Researcher: A loop proline sits just past a helix in this site on rice monothiol glutaredoxin-S10, the target for a nanobody.

The target is: MPPRSLTLSRLPVAALGLPFSSCSPPPPRLRFPFAARRARSLATRASSSSPDSSFGSRMEDSVKRTLADNPVVIYSKSWCSYSMEVKALFKRIGVQPHVIELDQLGAQGPQLQKVLERLTGQSTVPNVFIGGKHIGGCTDTVKLHRKGELATMLSELDIDVNNS

The starting nanobody is: QVQLQESGGGLVQPGGSLRLSCAASGGSGRSLSMSWVRQAPGEGREWVSSILLRTGITFYADSVKGRFTIARDNVKNTLYLLMDSLKSDDTAVYYCAKRSRSRDGSLYPHWGQGTQVTVSS

Modelled complex:
């Protein structure tokens, strides 16, 4: 009797091709049929602790470590206006985010971006995390702010915010 | 001011189990996370696991996922690492770390002195 939880309260903004949460030019990815995606993912993970995945595992571990070490993390590109908007939002409320500028990491930047996509389903910047939880892009972060939920999440981490 | 003391290391056979402890003292409780990091002979430090202290969210390195469990006792202010199905590759000095906010808002780690885990037949 374990029903699959239906998450019907969220519509994937990326499915509409809207660039407001992203600085990437590709159109939003259509959602894959969940059966094909589920089978591919399970087969890869269930078969073995493959040595070929150990390199990607080190970058995945690096992301996890970063999320554990920093209450607010923004994966960004220094030229991206949506990334700048999110950084400005946190600065306005008195919170210093931990920012990783993917465009400044050389060859590791695109690799890290692919790891982030595998972990979160999001290939674009800004890619925002609070308390280890994936928030999303610029629009998602601004929406949480308008609802007062951003301040609540930060207060759970003992981070006081300016009222804005 | 935060002091961290690891214990519980030792010699164990492959497939065996150990429980590491990290007693924390001297802090104000402004900590964000606690972590286990290990260093094998001749290698750099390798992150093992973290727990976020306010939310209880846990993270594991892929190499230990499913075998290790991080846990915290809030009453004793003690961090644990339960290690099952140990392999020779798990041989290392295991360090406890605590990441805290200073009064100026910056984040910095505190480290323990480490406890040796040796997995050998």
């Amino acid at each position: 009797m374990p029903p699959r939880s239906l998450t019907l309260s969220r519509l994937p903004v990326a499915a509409l091709g809207l660039p407001f949460s992203s600085c990437s030019p590709p159109p939003p990815r259509l959602r894959f049929p969940f059966a094909a995606r589920r089978a591919r993912s399970l087969a890869t993970r269930a078969s073995s602790s493959s040595p070929d995945s150990s390199f990607g595992s080190r970058m995945e571990d690096s992301v996890k470590r970063t999320l554990a070490d920093n209450p607010v993390v923004i994966y960004s590109k220094s030229w991206c206006s949506y990334s700048m908007e999110v950084k400005a939002l946190f600065k306005r409320i008195g919170v210093q985010p931990h920012v990783i500028e993917l465009d400044q990491l050389g060859a590791q930047g695109p690799q890290l971006q692919k790891v982030l996509e595998r972990l979160t389903g999001q290939s674009t910047v800004p890619n925002v995390f609070i308390g280890g939880k994936h928030i999303g892009g610029c629009t998602d972060t601004v929406k949480l702010h308008r609802k007062g939920e951003l301040a609540t999440m930060l207060s759970e981490l003992d981070i006081d915010v300016n009222n804005s | 001011q935060v002091q961290l003391q690891e214990s519980g290391g030792g010699l164990v056979q492959p497939g065996g189990s150990l429980r590491l402890s990290c007693a924390a003292s001297g802090g104000s409780g402004r900590s964000l996370s606690m972590s286990w990091v290990r260093q094998a002979p001749g290698e750099g430090r390798e992150w093992v696991s973290s727990i976020l202290l306010r939310t209880g969210i846990t993270f594991y390195a892929d190499s230990v996922k499913g075998r290790f469990t991080i846990a915290r006792d809030n009453v004793k202010n003690t961090l644990y690492l339960l290690m099952d199905s140990l392999k020779s590759d798990d041989t290392a000095v295991y360090y406890c770390a605590k990441r805290s906010r200073s009064r100026d808002g910056s984040l910095y780690p505190h480290w323990g002195q480490g406890t040796q885990v040796t997995v050998s037949s």

How do they meet?

Modeller: The nanobody's framework and CDR2 lie along the target's helix around Lys64 and Ala68, while CDR1 and CDR3 meet that proline, Pro71. Numbering is sequential along each chain, and residues are the binder's unless I assign them to the target. Every structure and outcome here is computed, with no experiment to confirm it.

Researcher: Compare each trial with the incumbent, the best design so far. Would R101Y make a stronger or weaker binder?

Modeller: Weaker, by prediction. In CDR3, Arg101 only grazes the target. Tyrosine rests against target Asp158 and Ile159 and hydrogen-bonds to the target's Leu157 backbone, but Tyr60, Asp62 and Arg99 lose hydrogen bonds along the helix. Those losses may outweigh the local gain.

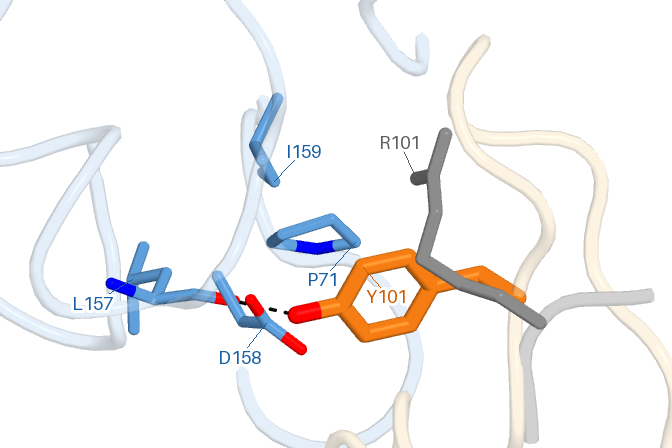
R101Y, with the old side chain gray, the new one orange, and target Pro71, Leu157, Asp158 and Ile159 blue. Here and below, any dashes link polar atoms that lie close in one sampled model; only those that persist from model to model count as bonds in the text.

Researcher: What's the verdict on S100T?

Modeller: Favourable: predicted binding improves, so it is carried forward. Neither serine nor threonine at this CDR3 position holds a steady contact with the target, so the contacts don't explain the gain.

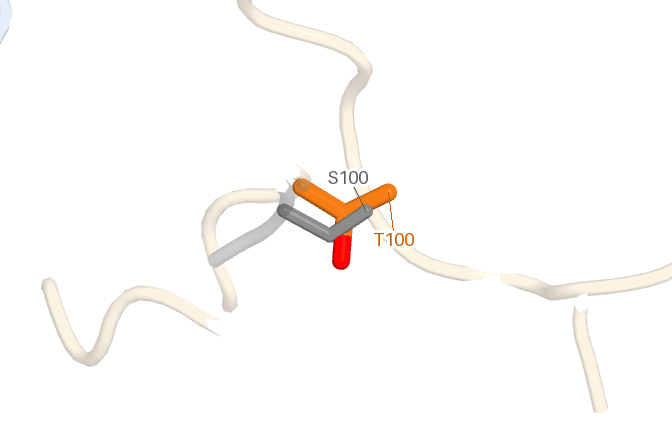
S100T, with no target residue near enough to draw.

Researcher: Should I worry about what I57R does to binding?

Modeller: No, it is expected to enhance it, and it joins the incumbent. In CDR2, Ile57 lies against target Lys133, whereas arginine lies against target Gly132. Arg54 also gains a hydrogen bond to the target's Glu156 backbone. A long side chain with a polar tip may suit the accessible backbone around a glycine.

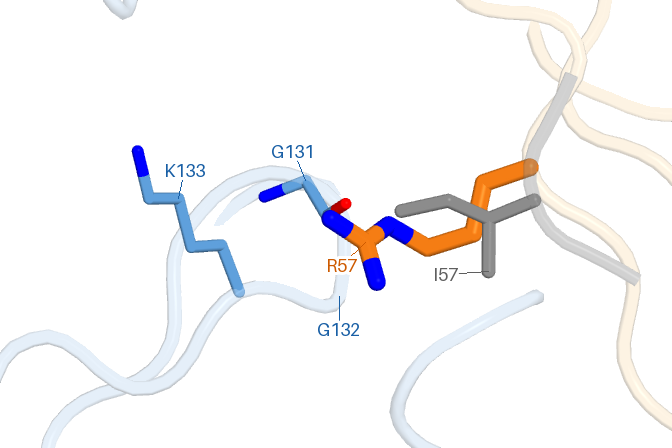
I57R beside target Gly131, Gly132 and Lys133.

Researcher: Is L32I with R54S predicted to improve on the incumbent?

Modeller: No, it is a large step backward. In CDR1, isoleucine keeps leucine's contact with target Pro71. In CDR2, serine gives up Arg54's salt bridge to target Asp158 and its hydrogen bond to target Glu156, and Arg30 loses its bonds to that region too. I suspect the missing arginine, though this trial cannot separate the substitutions.

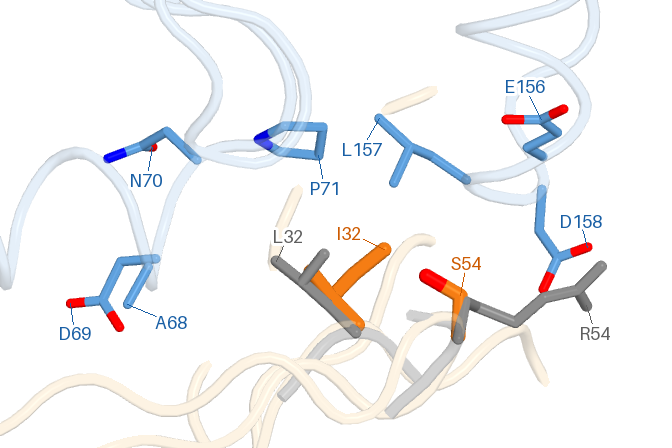
L32I and R54S, with target residues including Pro71, Glu156 and Asp158.

Researcher: Assess whether R57W with R99K is likely to gain or lose affinity.

Modeller: Likely neither; predicted affinity roughly holds, and the incumbent stays. The pose shifts, with tryptophan leaving target Gly132 for target Lys64, Leu67 and Leu119. In CDR3, Lys99 forms a salt bridge with target Asp69, replacing arginine's backbone hydrogen bond. Leu32 gains contacts while Arg30 and Trp47 lose some, so the changes may cancel.

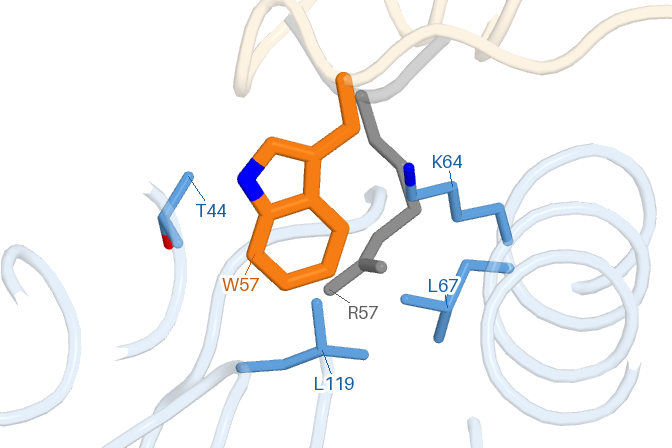
R57W near target Lys64, Leu67 and Leu119, with the old binder laid onto the new pose.

Researcher: If R99H were made, would you call the result stronger or weaker?

Modeller: Far weaker, as modelled. Arg99 sits against target Asp69 and hydrogen-bonds to its backbone. With histidine, the binder cannot be placed reliably, so there are no new contacts to interpret. A shorter, mostly neutral side chain may lack the reach or charge that arginine and lysine offer.

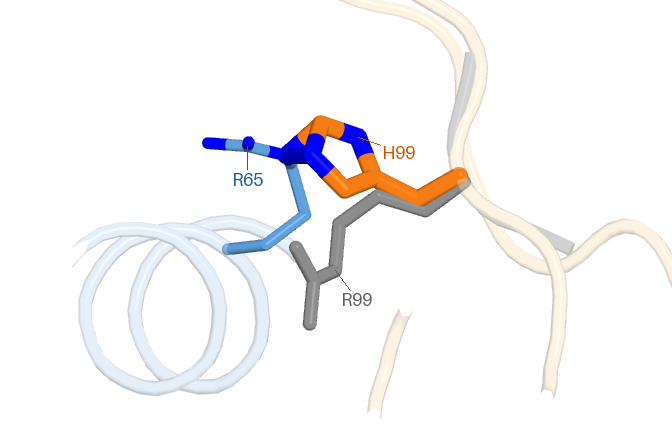
R99H near target Arg65, with the old binder laid onto the new pose.

Researcher: What's the verdict on S106N with P109R?

Modeller: Mildly favourable: computed binding improves slightly, and both CDR3 substitutions are kept. Position 106 has no lasting contact before or after. Pro109 has none either, but arginine reaches target Asp69 for a salt bridge, while Arg101 loses a hydrogen bond. The charge pairing plausibly helps, though neither substitution is tested alone.

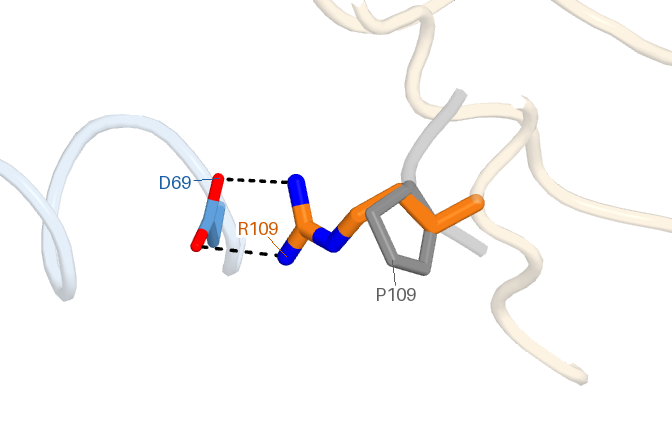
P109R beside target Asp69.

Researcher: Should I worry about S28T with R101Y?

Modeller: No, binding is predicted to improve, and both enter the incumbent. Position 28, in CDR1, makes no steady contact either way. Arg101 touches target Ile159; tyrosine keeps that, adds target Pro71 and hydrogen-bonds to the target's Leu157 backbone. Unlike in the first trial, the hydrogen bonds along the helix survive. The different outcome could come from the intervening substitutions or from Thr28.

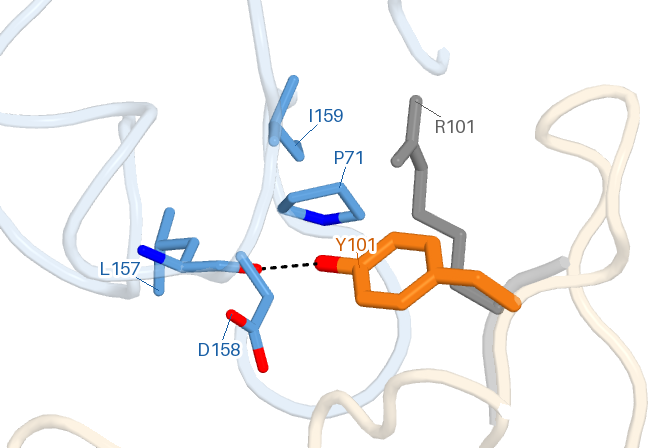
R101Y among target Pro71, Leu157, Asp158 and Ile159.

Researcher: Is L107V predicted to be an improvement?

Modeller: No, a major setback. Leu107 in CDR3 rests on target Pro71, while valine meets target Asn70 instead. The pose shifts, and Leu52 and Arg57 lose their packing against target Gly131 and Gly132. Both side chains are hydrophobic, so leucine's extra reach or its shape probably matters.

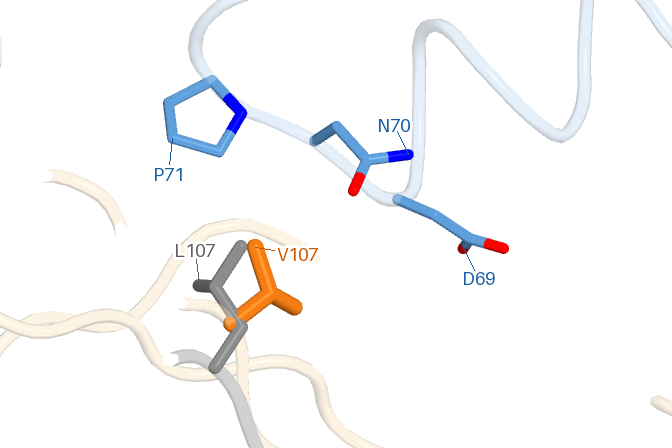
L107V beside target Asp69, Asn70 and Pro71.

Researcher: Is R57G likely to gain or lose affinity?

Modeller: It is expected to lose affinity. Arg57 now both lies against target Gly132 and hydrogen-bonds to its backbone, and glycine does neither. Nearby Leu52, Arg54 and Phe59 also lose contacts, suggesting that a substantial side chain here helps seat CDR2.

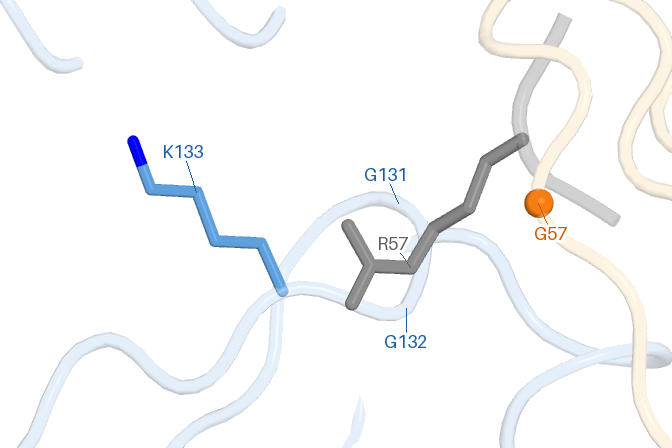
R57G beside target Gly131, Gly132 and Lys133.

Researcher: Would R54S alone give a stronger or weaker binder?

Modeller: Much weaker, by prediction. Arg54 forms a salt bridge with target Asp158, whereas the short, uncharged serine merely brushes target Glu156 and Leu157. This substitution is damaging without L32I, probably because that acidic stretch suits a long, positive partner.

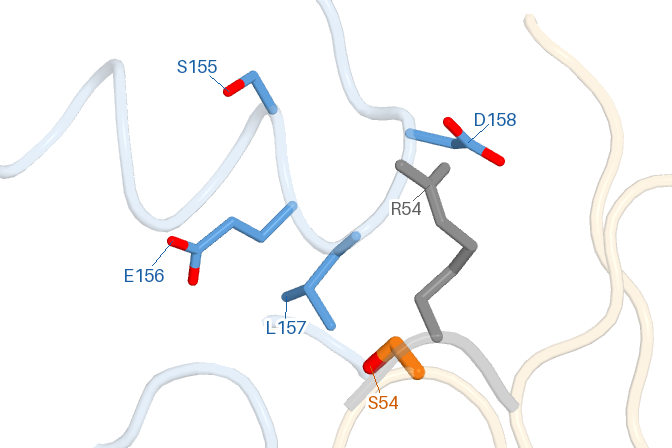
R54S beside target Ser155, Glu156, Leu157 and Asp158.

Researcher: What's the verdict on S50Y with R54H?

Modeller: Very unfavourable, with far weaker predicted binding. In the incumbent's CDR2, Ser50 just skims target Ala68 and Arg54 pairs with target Asp158. The variant has no trustworthy pose. Tyrosine might crowd the helix, or histidine might fail to replace the salt bridge, but both are conjecture.

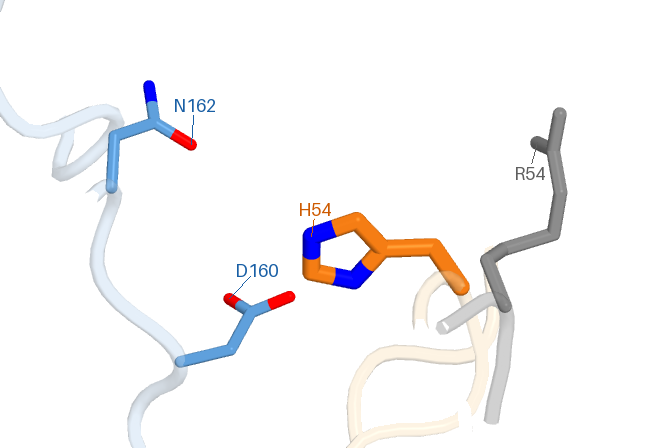
R54H near target Asp160 and Asn162, with the old binder laid onto the new pose.

Researcher: Is S31N with F59V any cause for worry?

Modeller: Yes, binding is predicted to worsen sharply. In CDR1, position 31 loses only a glancing contact with target Asp158. In CDR2, Phe59 spans target Lys64, Leu67, Ala68 and Gly132, and valine retains just the lysine. Arg54's salt bridge also disappears. Losing the broad ring is the likelier cause, although it isn't isolated.

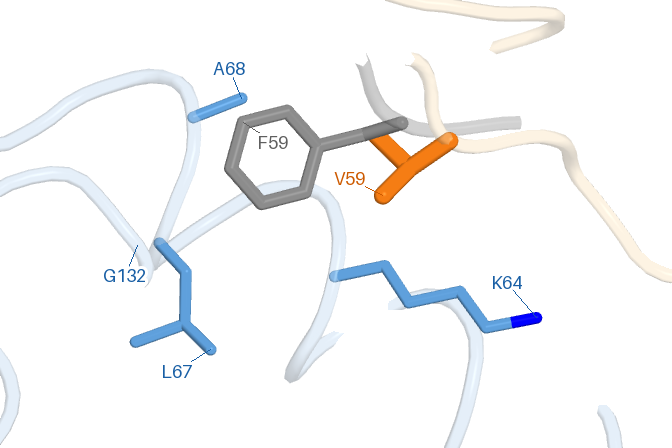
F59V with target Lys64, Leu67, Ala68 and Gly132.

Researcher: Is Y101A predicted to beat the incumbent?

Modeller: No, it is a step backward. Alanine loses tyrosine's packing against target Pro71 and Ile159 and its hydrogen bond to target Leu157. Arg54 loses its salt bridge as well. So tyrosine appears useful in this background, perhaps because it spans two target loops.

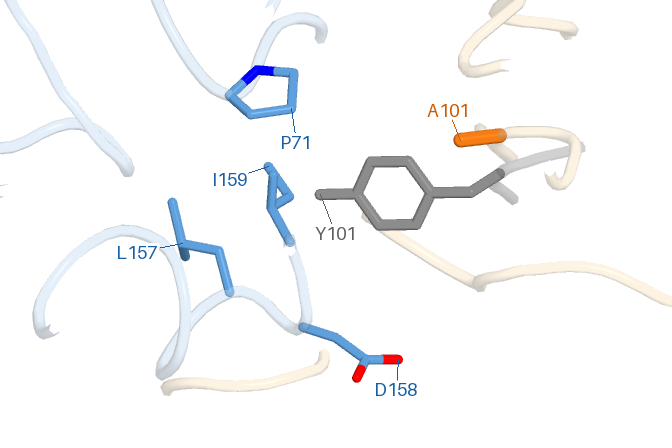
Y101A among target Pro71, Leu157, Asp158 and Ile159.

Researcher: Assess L32I with Y101L: a gain or loss of affinity?

Modeller: A predicted loss. Leu32 touches target Asp69, Asn70 and Pro71, but isoleucine keeps only the proline. Leu101 retains target Ile159 while dropping tyrosine's proline contact and hydrogen bond, and Arg54's salt bridge goes again. Hydrophobic character alone seems insufficient, though either substitution could be responsible.

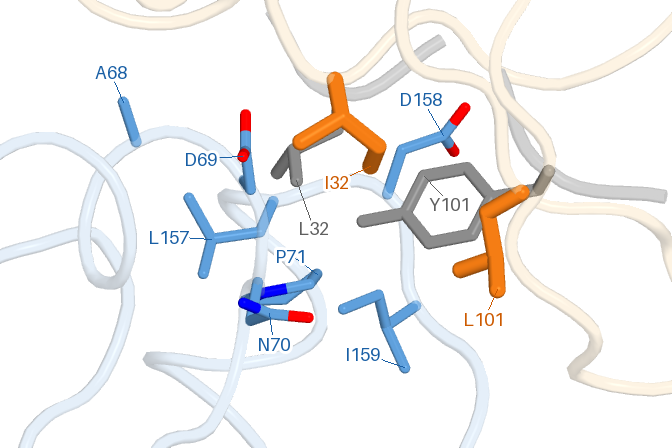
L32I and Y101L, with target residues including Asp69, Asn70, Pro71 and Ile159.

Researcher: Would L32I with R57G bind more strongly or more weakly?

Modeller: More weakly, as computed. Isoleucine again keeps only target Pro71, glycine gives up arginine's hold on target Gly132, and the pose shifts. R57G is already unfavourable alone, so the effect of L32I remains unresolved.

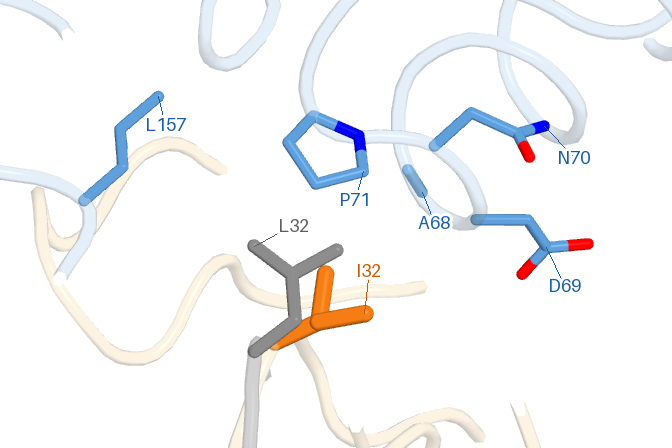
L32I with target Ala68, Asp69, Asn70, Pro71 and Leu157.

Researcher: Which design is best overall?

Modeller: The one carrying S28T, I57R, S100T, R101Y, S106N and P109R. It is predicted to bind far better than the start, with a confidently modelled interface.

Its sequence is: QVQLQESGGGLVQPGGSLRLSCAASGGTGRSLSMSWVRQAPGEGREWVSSILLRTGRTFYADSVKGRFTIARDNVKNTLYLLMDSLKSDDTAVYYCAKRTYSRDGNLYRHWGQGTQVTVSS

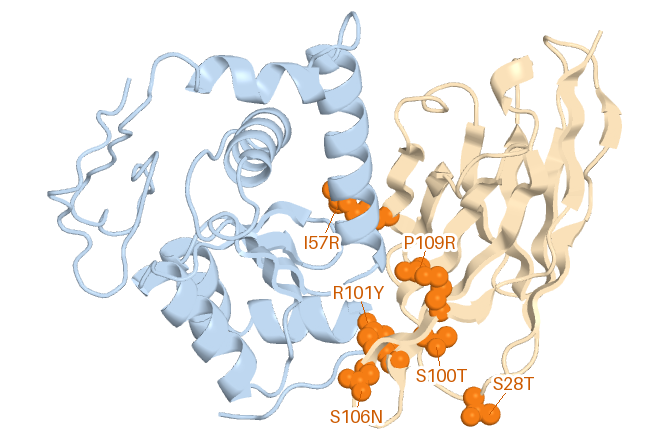
The final complex, with the target pale blue, the binder pale orange and the changed side chains as orange spheres.

Researcher: What does this target want from a binder?

Modeller: The predictions favour long, positive side chains at its aspartates: Arg54 at target Asp158, and Arg99, perhaps helped by Arg109, at target Asp69. Arg57 suits the backbone of target Gly132.

They also favour well-fitted hydrophobic packing. Leu32, Leu107 and Tyr101 gather around target Pro71, though the tyrosine's benefit depends on the rest of the sequence. Trp47, never varied, and Phe59 cover the target's helix. Thr100 is favoured without an evident contact.

They argue against serine at 54, glycine at 57, histidine at 99, alanine at 101 and valine at 107. Valine at 59 and histidine at 54 are suspect from paired substitutions only. At these contacts, preserve reach as well as chemistry, since even leucine to valine can shift the whole modelled pose.